Side-chain swaps in a minibinder against a Caenorhabditis Skp1-related protein

Target, the Skp1-related protein (possibly a single domain of it): MVVGQKKPLYRIRSCDGEVLVVEDWLIQKSKCFSLVFSYFKDSPQILQTTVSSYLLVKIIEWCYHHRHDEEDQEYRIITEWDADYLQANNAIIFHLVEAAFRLEIRGLVEVACRAVSIMIGRPFKEVRVMLRVEGIAAEHEELEEEEEEILPAMTAT

Starting binder, 65 residues: NKELKQRIFDLYNELARKGGDSIEGFLALRYVARVLHKKQKKGEEPTEEELRKHIEYLEKTLEEL

Modelled complex:
Amino acid sequence: MVVGQKKPLYRIRSCDGEVLVVEDWLIQKSKCFSLVFSYFKDSPQILQTTVSSYLLVKIIEWCYHHRHDEEDQEYRIITEWDADYLQANNAIIFHLVEAAFRLEIRGLVEVACRAVSIMIGRPFKEVRVMLRVEGIAAEHEELEEEEEEILPAMTAT
Amino acid sequence: NKELKQRIFDLYNELARKGGDSIEGFLALRYVARVLHKKQKKGEEPTEEELRKHIEYLEKTLEEL
């Protein structure tokens, strides 16, 4: 008898075709996954991602370590573990930022951008603009306003 | 309207496979996810017309990729 038998499992597919079975703690770290799977929660669907299996494994490592973080936690300070993680993945850090951004994993984007800021000697805000991840930190409120504001006359419903 | 919802999910996956690298594809994926979530949060089901509208949007986005 397995204690986690009632825990939901989710299936995601990497852009190179690998299917990964993942748990709720990963889903909750990704705004993309959480929104899509919440809508299709009663269906055993495989969600196609835009991210390679290699990068997904790296992202899962980060999300697992941070699985107990508060949902509204700020990532202003790079911990020792985060610094080691980013150093180990320094060669792919821009790919990692892009993948985290696509999956809307705010904490990883923020921590990685702070590491890049230190690496290239540029302010954190400039790095976010350079990497085109500027919207993710404010996206929750900004997107809701844009949806209501942008489409009031365009919605036929 | 499970058939139309399944069509949306299939289109979502196809868009992610073909166009997830483009800004237009990314924005389309994000838009659909948030619209569906908003309806679920209110306890409402999308109407058939709403679902067909979202399907047309996704199909057009795929065509332009």

The site on the target combined a hydrophobic patch (Leu35, Val36, Tyr39, Phe40), a loop running through Gln45 to Thr50, the Phe101/Arg102/Glu104 region, and an acidic helical stretch near the C-terminus. The binder's first helix lay against the patch and loop, while its second reached from the patch to the other two regions. All structures and outcomes here were computed, so statements about binding describe predicted interface quality, with no experiment behind them.

1. Under Ala16 to Asn, in the first helix, predicted affinity moved sharply upward. Alanine had simply rested against target Gln48. Asparagine kept that contact, hydrogen-bonded to the Gln48 backbone and reached target Thr50, probably securing the loop with its short polar side chain. Binder Ile8 and Phe9 also gained contacts with target Phe40 and Val36, respectively. This mutant became the parent sequence.

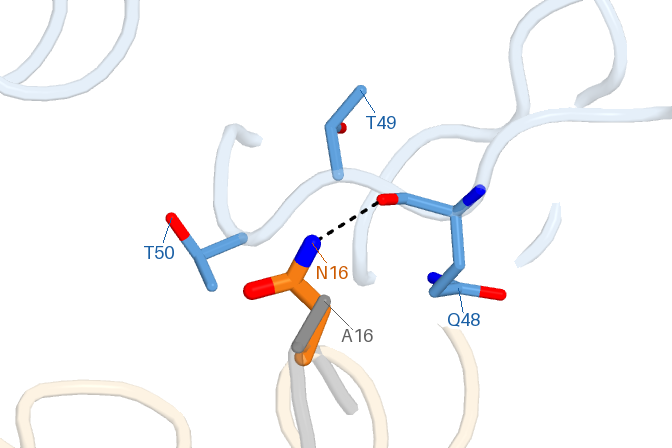
Ala16 to Asn beside target Gln48, Thr49 and Thr50, with the old side chain gray, the new one orange and target residues blue. Throughout, dashed lines are the polar contacts of just the one model drawn; a bond that most other predictions lack is treated as absent in the text.

2. Relative to the parent sequence, Gly20 to Pro seemed to leave predicted complex formation about the same. This position, in the loop after the first helix, kept its backbone hydrogen bond to target Arg102, and proline added contact with target Thr50. The pose shifted and binder Lys38 paired with target Glu146, but without net benefit, so glycine stayed.

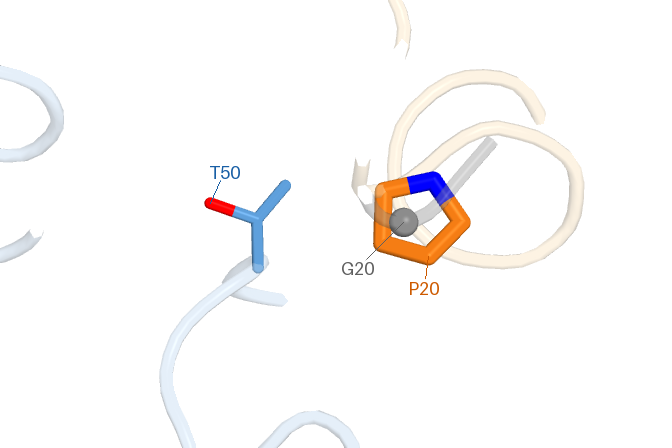
Gly20 to Pro, with target Thr50.

3. Under Asp21 to Tyr, in the same loop, modelled binding was worse. The swap removed a negative charge near target Glu98, laid a ring against Glu98 and Arg102, and preserved the backbone hydrogen bond to Arg102. Those contacts looked reasonable and did not explain the decline. Aspartate was retained.

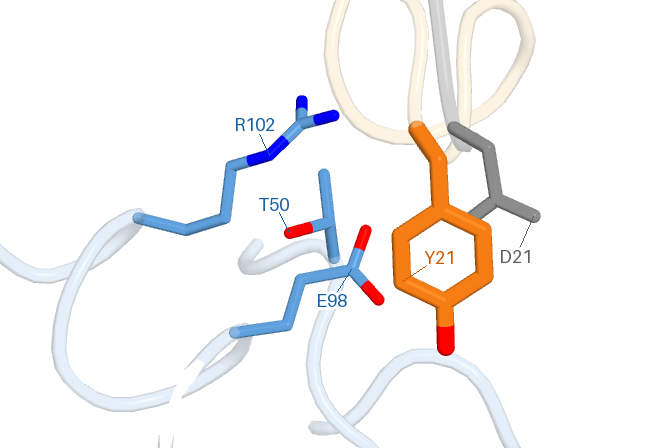
Asp21 to Tyr near target Thr50, Glu98 and Arg102.

4. Combining Phe9 to Leu with Gly20 to Leu severely compromised predicted affinity. Phe9, in the first helix, had nestled among target Val36, Phe40, Gln45, Ile46 and Leu47, whereas the mutant could not be placed reliably and was dropped. Losing the ring was a plausible cause, although the loop swap could also have contributed.

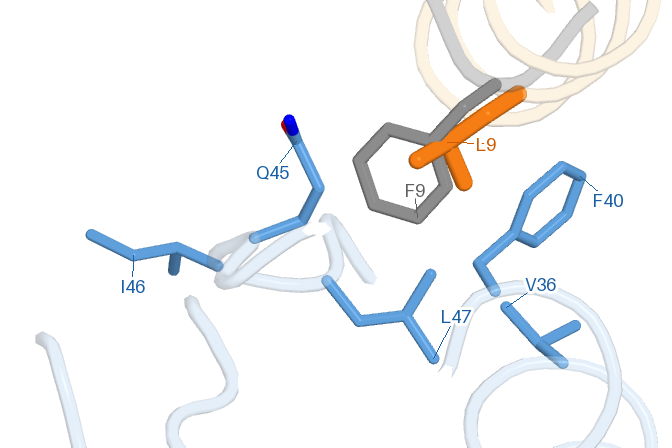
Phe9 to Leu, with target Val36, Phe40, Gln45, Ile46 and Leu47.

5. With Leu15 to Ile in the first helix and Val35 to Thr in the second, the binder's computed affinity rose. Neither position touched the target consistently before or after, and binder Gly20 lost its backbone hydrogen bond to target Arg102. The contacts left the gain unexplained, and neither swap could be credited alone. Both entered the parent sequence.

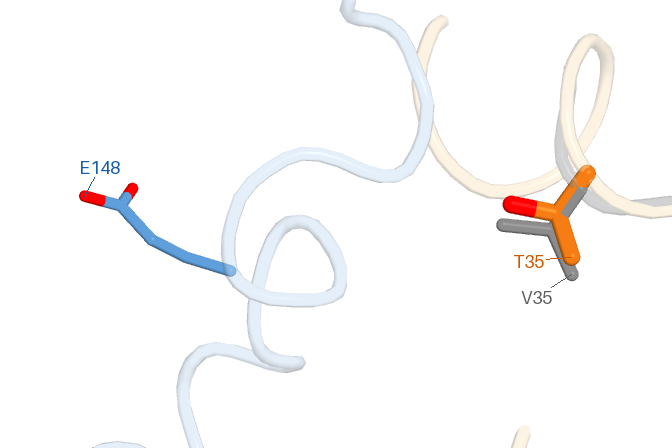
Val35 to Thr, with target Glu148.

6. Compared with the new parent, Tyr12 to Met plus Phe26 to Trp appeared to make little difference to predicted complex formation. In the first helix, methionine gave up tyrosine's packing against target Val36 and Leu47 and only grazed Phe40. In the second, tryptophan stayed against target Phe101 and Arg102 and hydrogen-bonded to the latter's backbone. The pose moved, binder Arg30 gained a salt bridge to target Glu104, and binder Ser22 lost a backbone hydrogen bond to target Arg102. Gains and losses may have cancelled, and neither swap was kept.

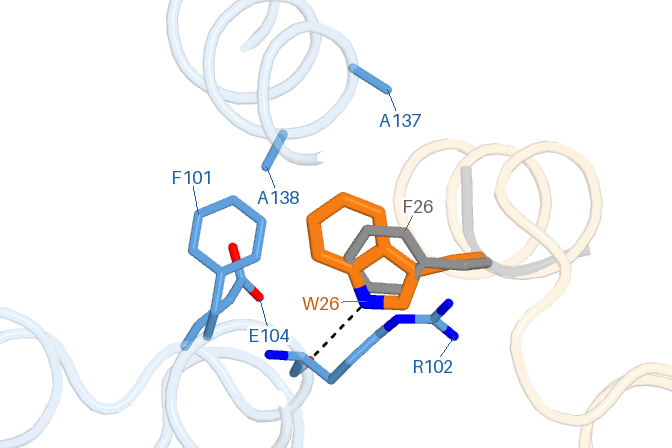
Phe26 to Trp beside target Phe101, Arg102 and Glu104.

7. Under Asn16 to Tyr and Tyr57 to Ile, predicted binding was far worse. Asn16 had held the target loop at Gln48 and Thr50, and Tyr57, in the third helix, had touched target Met154. No dependable binding arrangement emerged, and the pair was discarded. A bulky ring may have fitted poorly at position 16, but the two effects could not be separated.

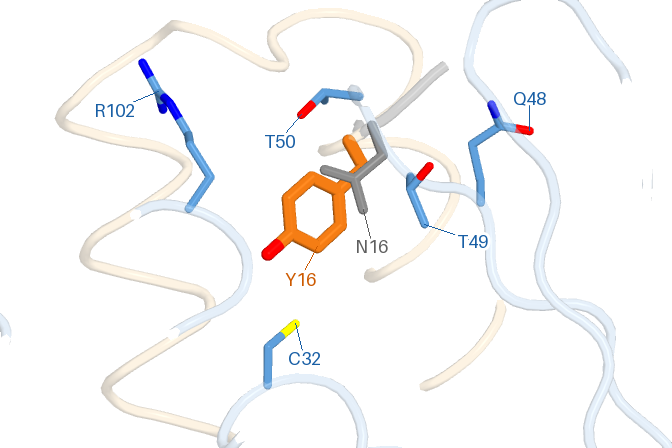
Asn16 to Tyr, with target Gln48, Thr49 and Thr50.

8. The Arg30 to Asn swap, in the second helix, cut expected affinity heavily. Arginine had lain against target Glu104, and asparagine hydrogen-bonded to it instead. A long, positive side chain may have suited this acidic neighborhood better, though the contact change hardly accounted for so large a drop. Arginine stayed.

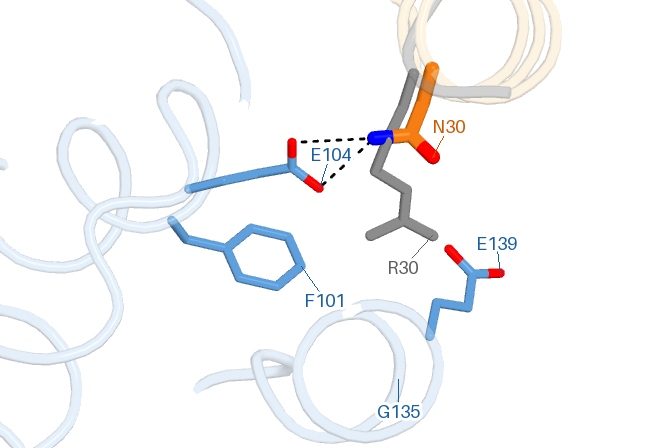
Arg30 to Asn near target Phe101, Glu104 and Glu139.

9. Under Lys41 to Tyr, late in the second helix, predicted affinity hardly moved. Neither side chain made lasting contact with the target, which probably explained the tolerance. Binder Lys38 picked up a contact with target Glu147, but the parent sequence stood.

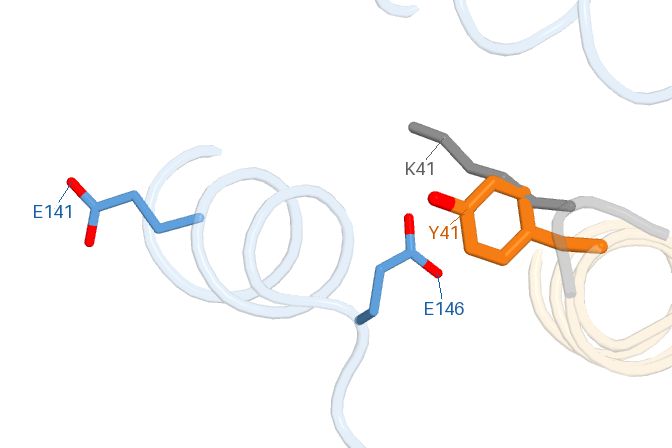
Lys41 to Tyr, with target Glu141 and Glu146.

10. Relative to the parent sequence, Ala33 to Ile was predicted to favor complex formation. From the second helix, alanine had scarcely reached target Val36, while isoleucine packed against target Leu35, Val36 and Phe40. The larger branched side chain likely filled spare room over the hydrophobic patch. Binder Arg30 lost its contact with target Glu104, suggesting that this contact alone had not been arginine's value. Ile33 was carried forward.

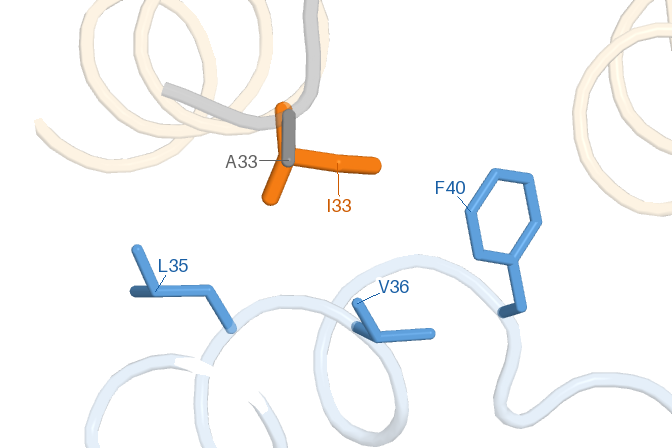
Ala33 to Ile beside target Leu35, Val36 and Phe40.

11. With Gln6 to Glu and Lys38 to Glu, modelled binding was essentially unaffected. The first helix lost Gln6's hydrogen bond to target Gln45, and the second lost Lys38's packing and salt bridge with target Glu147. Neither glutamate found a steady partner. Such polar contacts compete with water and may have been worth little. The swaps were not kept.

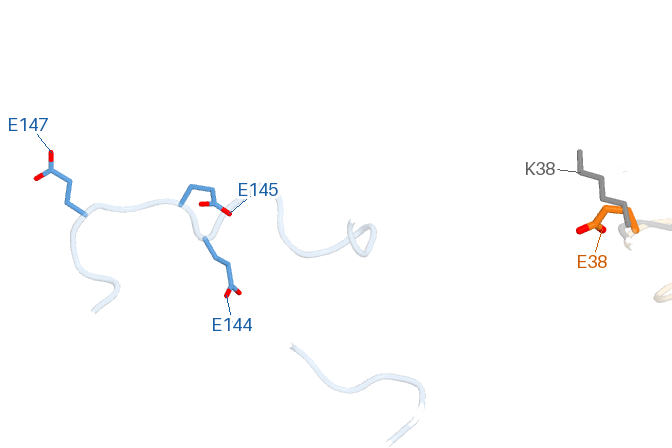
Lys38 to Glu, with target Glu144, Glu145 and Glu147.

12. The Asp21 to His swap spared predicted affinity without improving it. Histidine kept the binder loop's backbone hydrogen bond to target Arg102 and added a hydrogen bond to target Glu98. Together with the tyrosine mutant, this suggested that removing the negative charge here offered no advantage by itself. Aspartate remained.

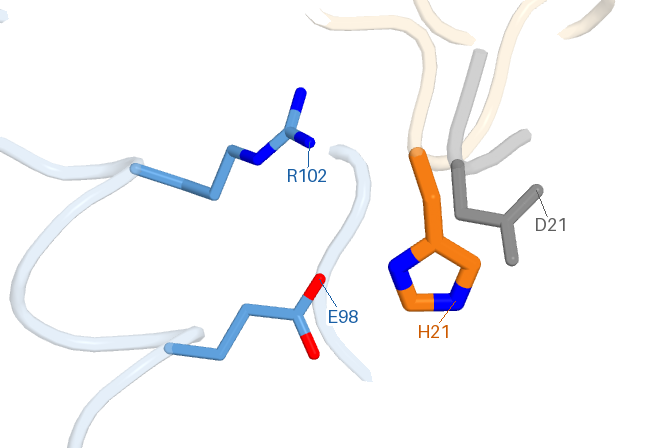
Asp21 to His beside target Glu98 and Arg102.

13. Under Pro46 to Val, in the loop after the second helix, computed affinity stayed about level. Both residues only brushed target Tyr39, so valine apparently had little to add at this edge of the interface. Proline was kept.

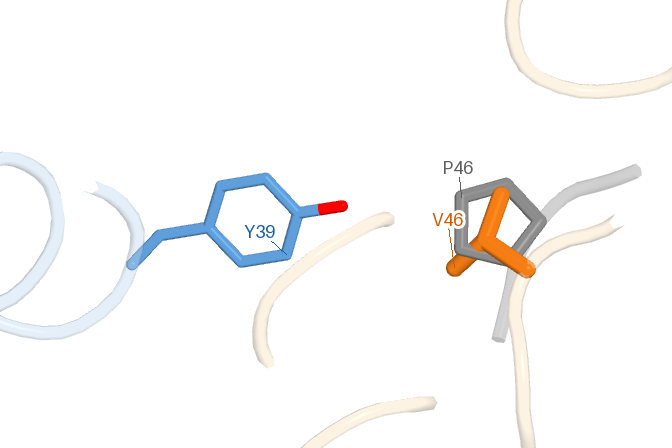
Pro46 to Val near target Tyr39.

14. Against the parent sequence, Ile23 to Glu with Arg34 to Met, both in the second helix, seemed to leave modelled complex formation unchanged. Glu23 replaced a glancing contact with target Arg102 by a salt bridge to target Arg132. Met34 lost arginine's bridge to target Glu104 and only skimmed target Lys31, Leu35 and His140. Binder Arg30 took over that bridge, perhaps compensating, while binder Ile33 lost touch with target Phe40. Neither swap was adopted.

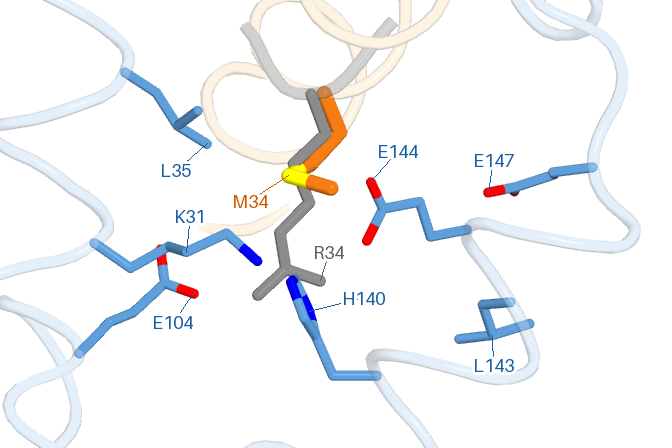
Arg34 to Met, with target Lys31, Leu35, Glu104 and His140.

15. Under His37 to Tyr, in the second helix, expected binding was much the same. Tyrosine kept the contact with target Leu35 and extended to Ser38, while binder Lys5 gained contact with target Phe40. Either ring seemed adequate here, and histidine stayed.

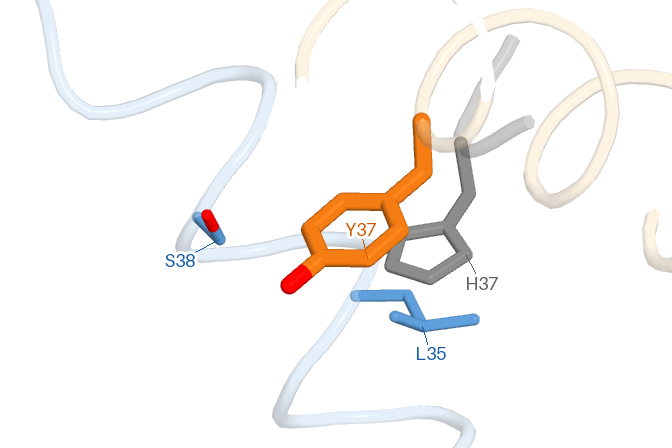
His37 to Tyr beside target Leu35 and Ser38.

16. The Ile23 to Met swap left predicted affinity about where it was. Isoleucine had grazed target Arg102, and the more flexible methionine touched both Arg102 and Arg132 just as lightly. The position looked peripheral, and the swap was not retained.

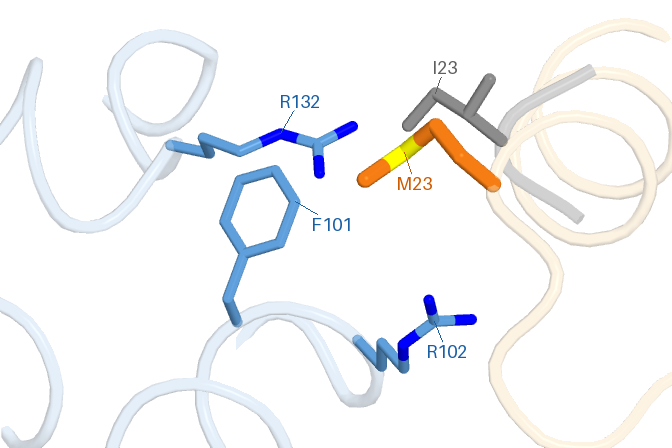
Ile23 to Met near target Phe101, Arg102 and Arg132.

The best design was mutant 10, which carried Leu15 to Ile, Ala16 to Asn, Ala33 to Ile and Val35 to Thr. Its interface was modelled with confidence, and its predicted binding was far better than that of the starting binder.

Final sequence: NKELKQRIFDLYNEINRKGGDSIEGFLALRYVIRTLHKKQKKGEEPTEEELRKHIEYLEKTLEEL

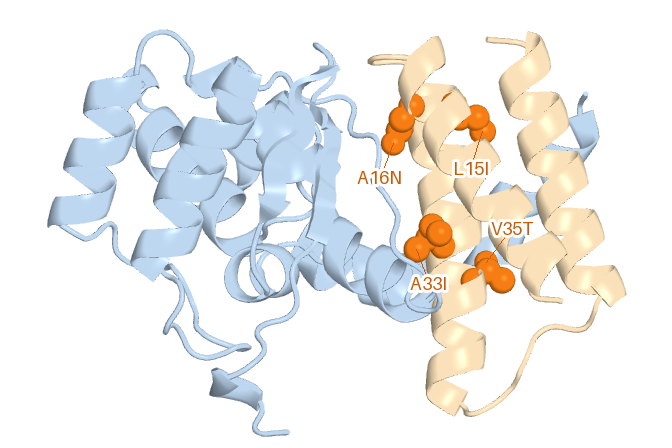
The final complex, with the target pale blue, the binder pale orange and side chains that differ from the start as orange spheres.

Overall, the predictions favored nonpolar side chains over the target's hydrophobic patch and amides along its loop. On the binder, that meant a branched hydrophobic residue at 33, alongside aromatic Phe9 and Tyr12, and asparagine at 16, joining Asn13 in hydrogen bonding to the target backbone. They also favored keeping arginine at 30, and the Ile15/Thr35 pair for reasons the contacts did not reveal. An aromatic at binder position 26 covered target Phe101 and Arg102.

The predictions argued against Asn at binder position 30, Tyr at 21, and the combinations Leu9/Leu20 and Tyr16/Ile57. Extra contacts from binder positions 20, 21, 23 and 37 brought no predicted gain in these mutants, so the clearest preferences were to fill the target's Leu35/Val36/Phe40 patch and to pair with its backbone at Gln48.